How does a small protein grip a surface made mostly of β-strands, where greasy and aromatic side chains sit among charged ones? It has to cover the nonpolar patches without leaving polar groups stranded. That is the problem posed by this site on a DUF4251 domain-containing protein from Flavobacterium. Every structure and outcome here is a computed prediction, so the effects on binding may be mistaken.

The target sequence: MRLLYILLFLSQAVFAQADYVKDNEELVFSFKTNNGKNVVLAKSKADKYLVYRFGTKSKIELEYPGDLKDSWSQFKYAYYFRGGGKANAGLEIQNIIFENDGYEYIIYYDYSAEDDQISVGVLVTNTKTNKEYKIIGNKNTIEGSLMEIRESGLLKMADELY

The starting design, an 82-residue minibinder: QDDLSPAAAAALADAVEVEDPFPDLDPGEVIRFGGEEFAAPRSLDELEDIYRRLRDSGDPNFTRDDLRRLRRLRRLLLRLEQ

Here is the predicted structure of the unmutated complex.
Amino acid sequence: MRLLYILLFLSQAVFAQADYVKDNEELVFSFKTNNGKNVVLAKSKADKYLVYRFGTKSKIELEYPGDLKDSWSQFKYAYYFRGGGKANAGLEIQNIIFENDGYEYIIYYDYSAEDDQISVGVLVTNTKTNKEYKIIGNKNTIEGSLMEIRESGLLKMADELY
Amino acid sequence: QDDLSPAAAAALADAVEVEDPFPDLDPGEVIRFGGEEFAAPRSLDELEDIYRRLRDSGDPNFTRDDLRRLRRLRRLLLRLEQ
């Protein structure tokens, strides 16, 4: 009896993998955190919504927004670009921004030509205290790009100093 | 009051705290952005002038961290103007 329950429990755990990009969706941008969690930005194939998902392999811990109606307007995009030249190193910074329950989330992709460095992660800020935290992403796990949704015209644009 | 939503708690479990670049900013303090030094801005207009100067100059020493520090100052000045 207990062995049967253990086998059923293990079988159920194997089936509990979370679905980060649904069949009606396509991947926009994703990476794994240094702790092995998933950061995923997906959109519906018909471009009706954009959605952020974060969590473990088996559990989505945050899905934003909770109501996908008008979800494009729930995000902002901030872009900074300085081209390389004789005196300048190139720098490109892309941010996807939303606010949820008193916290601001910035999904970032940074490229610096001087260091040839790519940096990805999520900056999380308590909007009352302005205390900041950073979820560091593994650049070797990046899939997709933020540039396509930037060019889509569906996102609100934030201040360059956002 | 220390009410982390379940989602925020999950996110912060994997996060490292970011050091505040301006913990004790005093009037008249000199701040470096890129290769230049500036008096600490007293208003959003002064901050915007600093940013435009840095962007227009094409300063090769201007970094992602400099941009983050400018954004942080903007947030602090907005709070003071409430």

Each trial makes one or two swaps in the binder and is compared with the template, the best design so far.

## Trial 1: Position 14

Q: Asp14, in the binder's first helix, hydrogen-bonds to the target's Asn35 and forms a salt bridge with Lys37. What does Asp14Leu do?

A: It scores below the template. Leucine rests against both residues and reaches the target's Phe54, but that extra packing probably cannot repay two lost polar bonds.

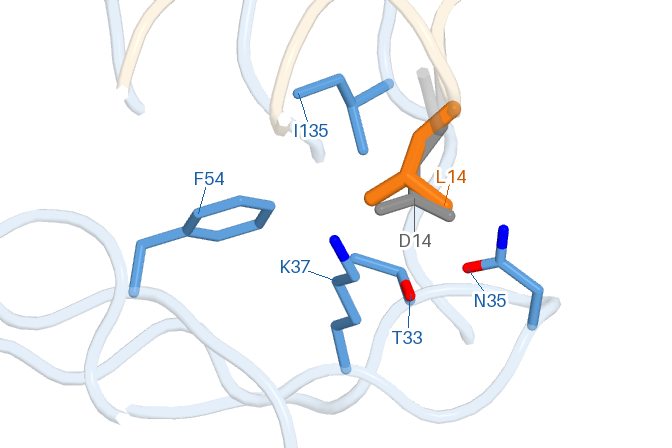
Asp14Leu near Asn35, Lys37 and Phe54, with the old side chain gray, the new one orange and target residues blue. The close-ups each come from a single predicted structure, whose polar contacts are dashed; only those that persist from model to model count as bonds in the text.

## Trial 2: Positions 70 and 71

Q: In the third helix, Leu70 grazes the target's Leu161, while Arg71 packs against Leu161 and Tyr162 and hydrogen-bonds to the backbone of Glu160 and Tyr162. How do Leu70Phe and Arg71Gln fare?

A: The pair scores below the template. Phe70 still only grazes Leu161, and Gln71 keeps just the Tyr162 packing. Losing arginine's hydrogen bonds is a plausible cause, though neither swap is tested alone.

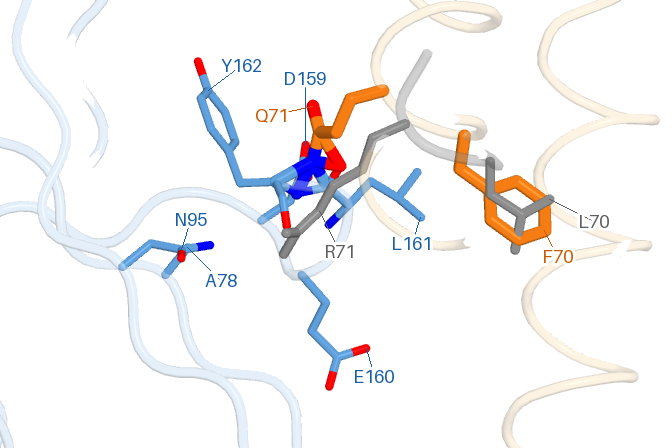
Leu70Phe and Arg71Gln beside the target's Glu160, Leu161 and Tyr162.

## Trial 3: Positions 17 and 51

Q: Glu17, in a loop, pairs with the target's Lys131 and lies against Tyr133. Tyr51, in the second helix, touches the target's Tyr80, Glu160 and Leu161. What comes of Glu17Asp with Tyr51Ile?

A: Together they score below the template. Asp17 keeps only Tyr133, and Ile51 only Leu161. Either shorter side chain could be responsible, and new salt bridges from the binder's Arg71 apparently do not compensate.

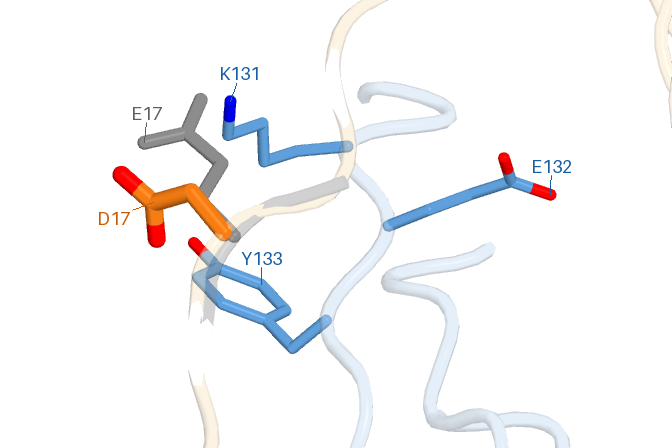
Glu17Asp with the target's Lys131, Glu132 and Tyr133.

## Trial 4: Position 17

Q: What if Glu17Asn alone replaces the glutamate that touches the target's Lys131 and Tyr133?

A: The design scores below the template. Asparagine holds on to Tyr133 but, like aspartate, loses Lys131. In this template, giving up that salt bridge for a short polar side chain seems a poor trade.

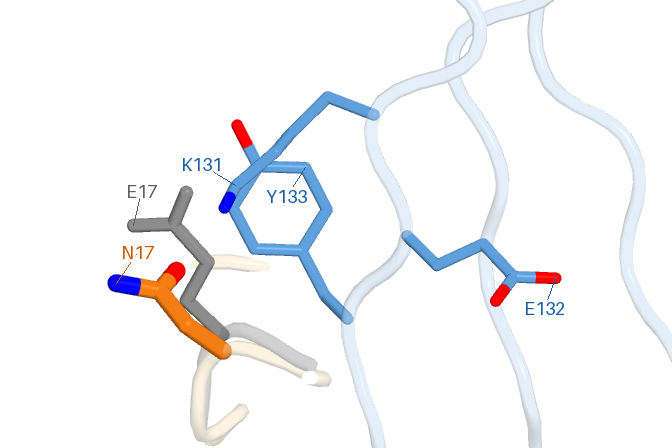
Glu17Asn with the target's Lys131, Glu132 and Tyr133.

## Trial 5: Position 67

Q: Leu67, in the third helix, sits against the target's Tyr80 and Ile93. How does Leu67Phe compare?

A: It scores above the template and takes its place. Phenylalanine keeps both contacts and adds the target's Leu161. The larger ring probably fills this hydrophobic patch more completely.

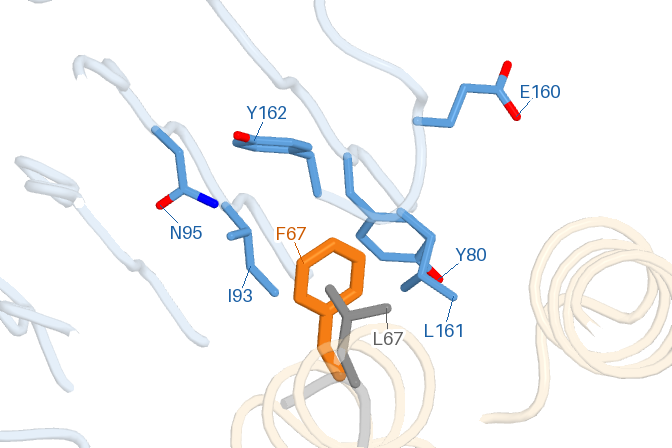
Leu67Phe among the target's Tyr80, Ile93 and Leu161.

## Trial 6: Position 18

Q: The loop residue Val18 makes a backbone-to-backbone hydrogen bond with the target's Glu132 and packs along Glu132, Tyr133 and Lys134. What happens with Val18Ala?

A: Alanine scores below the template. The backbone bond survives, but the packing against Tyr133 and Lys134 goes, suggesting that side-chain bulk matters alongside strand pairing.

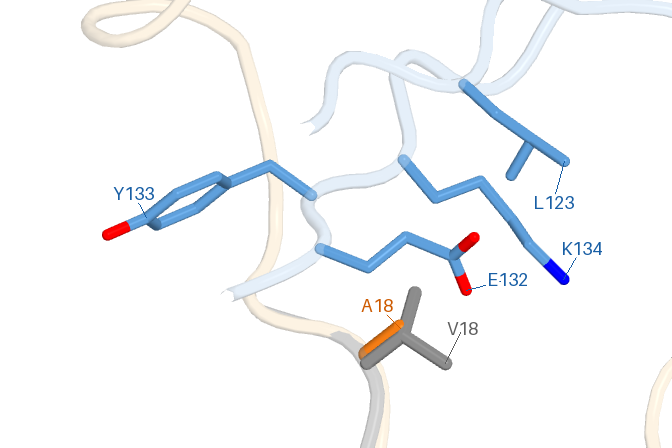
Val18Ala beside the target's Glu132, Tyr133 and Lys134.

## Trial 7: Positions 17 and 68

Q: In the current template, Glu17 touches only the target's Tyr133, and Arg68, in the third helix, brushes Glu132. What about Glu17Pro with Arg68Tyr?

A: This combination scores above the template, and both swaps carry forward. Pro17 stays against Tyr133, while Tyr68 packs against the target's Asp110 and hydrogen-bonds to it. That bond may help. So may proline, which stiffens the loop and now has no salt bridge to give up. The credit cannot be divided.

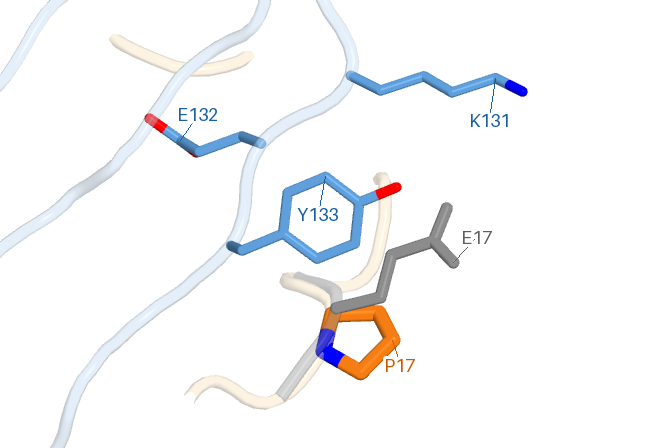
Glu17Pro with the target's Lys131, Glu132 and Tyr133.

## Trial 8: Positions 9 and 13

Q: Ala9 and Ala13, in the first helix, have no lasting contact with the target. What is the effect of Ala9Leu and Ala13Gly?

A: The result scores below the template. Neither new residue engages the target, and the binder's Leu12 slips off the target's Tyr103. Glycine may loosen the helix, but the contacts leave the cause open.

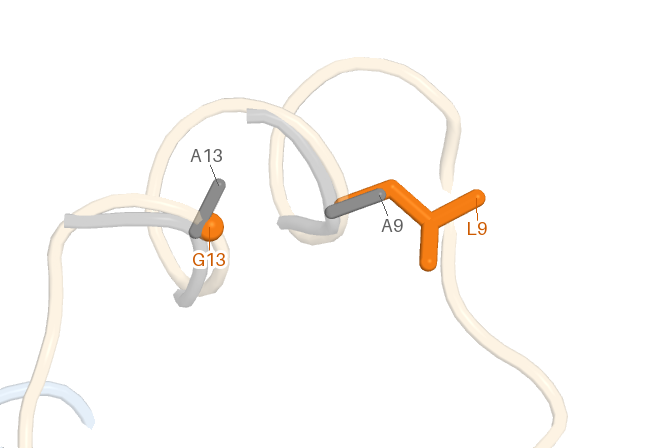
Ala9Leu and Ala13Gly, with no target residue near enough to draw.

## Trial 9: Positions 4 and 60

Q: Two loop residues, Leu4 and Pro60, rest against the target's Tyr103 and Asn88, respectively. Where do Leu4Asp and Pro60Ser land?

A: They score below the template. Asp4 hydrogen-bonds to Tyr103 and the Ser60 backbone to Asn88, but the binder's Asp59 loses its backbone bond to the target's Arg82. Without proline, that loop may be less well held.

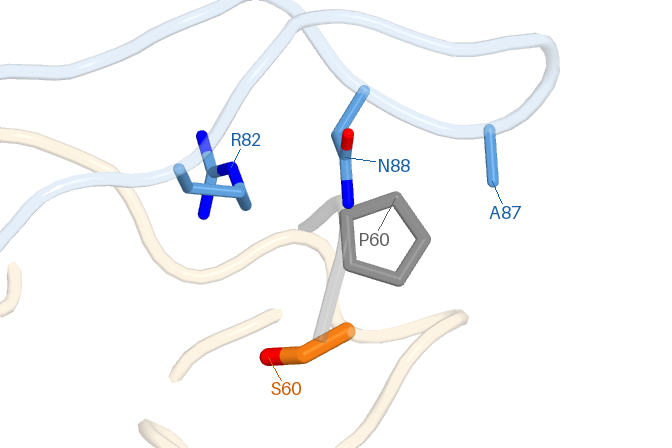
Pro60Ser near the target's Arg82, Ala87 and Asn88.

## Trial 10: Positions 62 and 70

Q: Phe62, in the loop before the third helix, packs against the target's Tyr80 and bonds to Arg82 through its backbone. Leu70 skims the target's Leu161. What follows from Phe62Met and Leu70Asn?

A: The design scores far below the template. The binder shifts on the target, Met62 hardly reaches Tyr80, and its Arg82 bond is gone. Asn70 still skims Leu161. The ring may have been an anchor, although asparagine, a poor helix former, could share the blame.

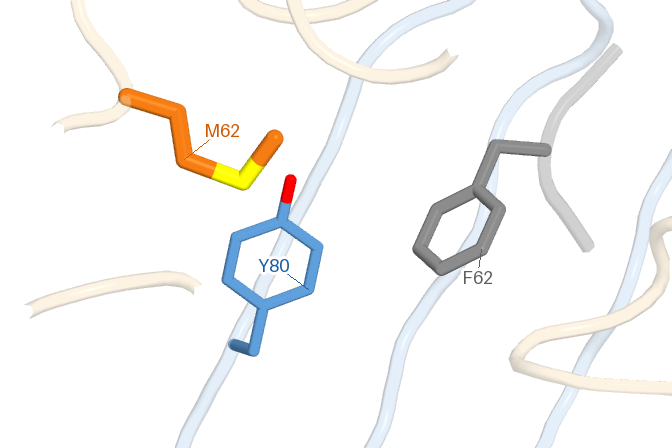
Phe62Met near the target's Tyr80, with the old binder laid onto the new pose.

## Trial 11: Positions 42 and 47

Q: Arg42, in a loop, makes no steady contact with the target, and Leu47, in the second helix, just brushes the target's Leu161. How do Arg42Gln and Leu47Phe do?

A: They score above the template, and both are kept. Neither new residue holds a contact with the target, so any benefit is probably indirect. Elsewhere, the binder's Phe62 gains the target's Leu91 and Arg71 gains Leu161, while Glu48 loses its contacts. These shifts offer no clear explanation.

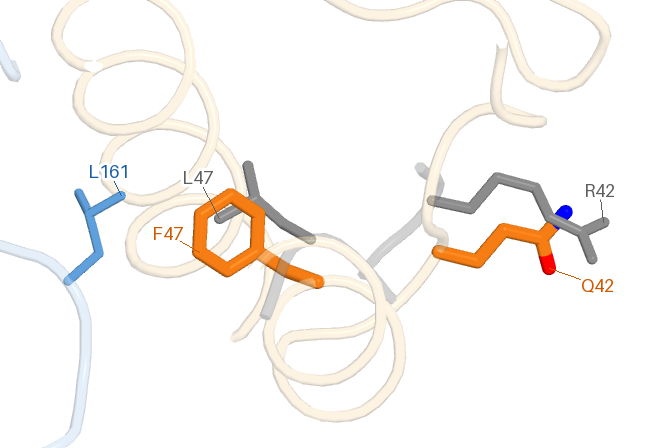
Arg42Gln and Leu47Phe, shown with the target's Leu161.

## Trial 12: Positions 5 and 72

Q: Ser5, in the opening loop, grazes the target's Asp101. Arg72, in the third helix, forms a salt bridge with the target's Glu132 and a hydrogen bond to the Asn130 backbone. What do Ser5Leu and Arg72Ile bring?

A: This pair scores far below the template. Leu5 packs against Asp101, but Ile72 can make neither polar bond, and the binder's Arg75 loses its backbone bond to Asn130. The broken polar network is the likelier culprit, though the swaps are not separated.

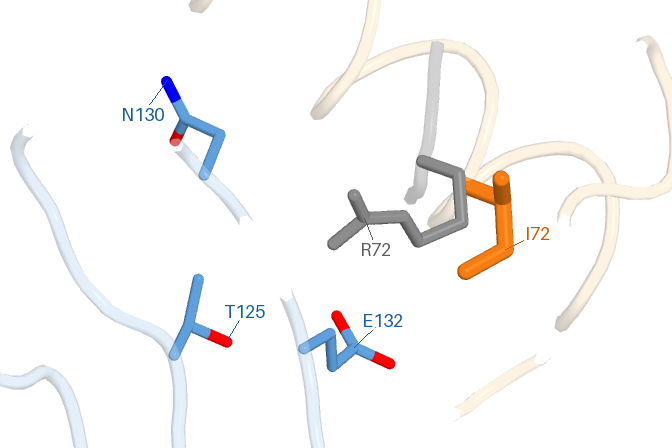
Arg72Ile near the target's Thr125, Asn130 and Glu132.

## Trial 13: Position 4

Q: Leu4 still lies against the target's Tyr103. What does Leu4Asp do by itself?

A: It scores about level with the template, which stays in place. Aspartate only brushes Tyr103, so close packing here seems to contribute little.

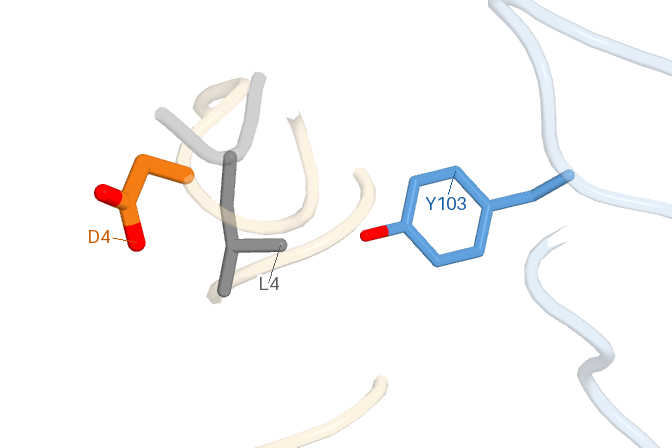
Leu4Asp beside the target's Tyr103.

## Trial 14: Positions 59 and 71

Q: The backbone of loop residue Asp59 bonds to the target's Arg82. Arg71 now lies against the target's Ile106, Leu123, Leu161 and Tyr162, hydrogen-bonds to Thr125 and pairs with Glu132. How do Asp59Gly and Arg71Phe compare?

A: They score far below the template. Phe71 keeps most of the packing but neither polar bond, and Gly59 loses the bond to Arg82. Both losses may count. Arginine seems to suit position 71 because it offers a greasy stem and a charged tip.

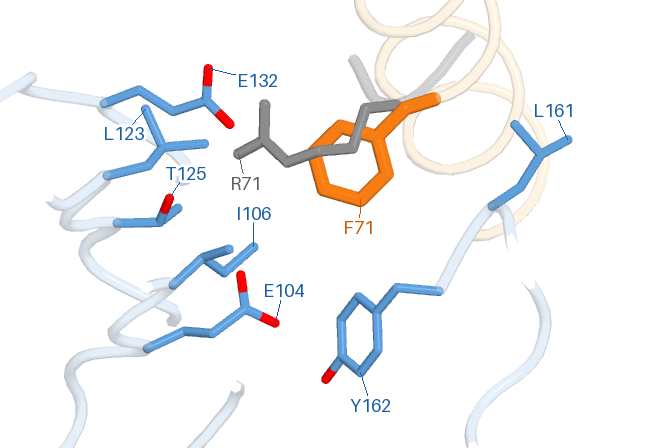
Arg71Phe among the target's Ile106, Leu123, Thr125, Glu132, Leu161 and Tyr162.

## Trial 15: Position 60

Q: Pro60 now only lightly touches the target's Arg82 and Asn88. What does Pro60Ser do alone?

A: Serine scores below the template. Its backbone bonds to Asn88, but the binder's Tyr51, Phe62 and Arg64 lose packing against the target's Tyr80, Leu91 and Ser112, respectively. Proline probably shapes the loop for its neighbors, which would also account for trial 9.

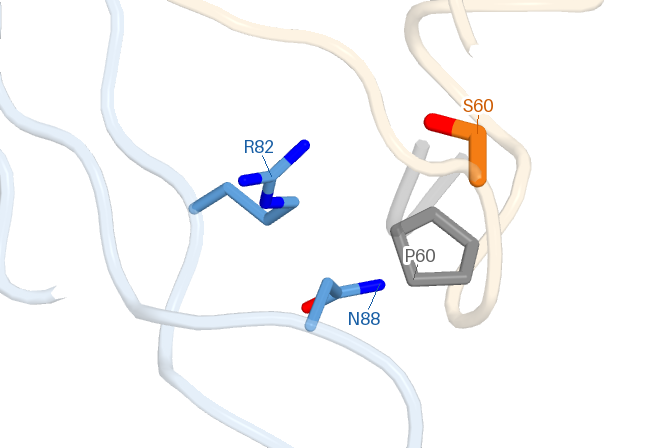
Pro60Ser near the target's Arg82 and Asn88.

## What the target wants

The best design comes from trial 11 and carries Glu17Pro, Arg42Gln, Leu47Phe, Leu67Phe and Arg68Tyr. It scores far above the start, and its interface is predicted with confidence.

The final sequence: QDDLSPAAAAALADAVPVEDPFPDLDPGEVIRFGGEEFAAPQSLDEFEDIYRRLRDSGDPNFTRDDFYRLRRLRRLLLRLEQ

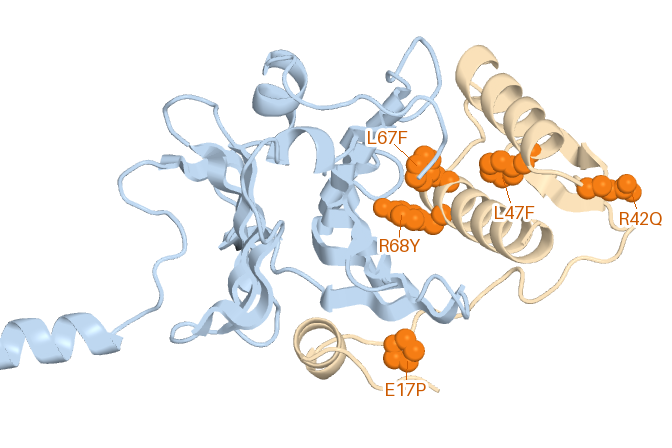
The final complex, with the target pale blue, the binder pale orange and the changed side chains as orange spheres.

The predictions favor aromatic rings over the target's Tyr80, Leu91, Ile93 and Leu161. Phenylalanine at binder position 67 has the clearest support, with Tyr51 and Phe62 alongside. They also favor binder residues 16 to 18 pairing with the target's strand from Glu132 to Lys134, with valine's bulk at 18.

Around that packing, the models favor matched polar groups: the binder's Asp14 for the target's Asn35 and Lys37, Tyr68 for Asp110, and Arg71 and Arg72 for Glu132 and nearby hydrogen-bond partners. The evidence for these tyrosine and arginine positions comes only from paired swaps. Pro60 appears to matter for loop shape, while position 4 tolerates aspartate.

The changes to avoid, by these predictions, are trading a well-paired charge for a hydrophobic side chain, shrinking residues that pack against the target, and loosening the loop from 59 to 62, even in exchange for a new hydrogen bond.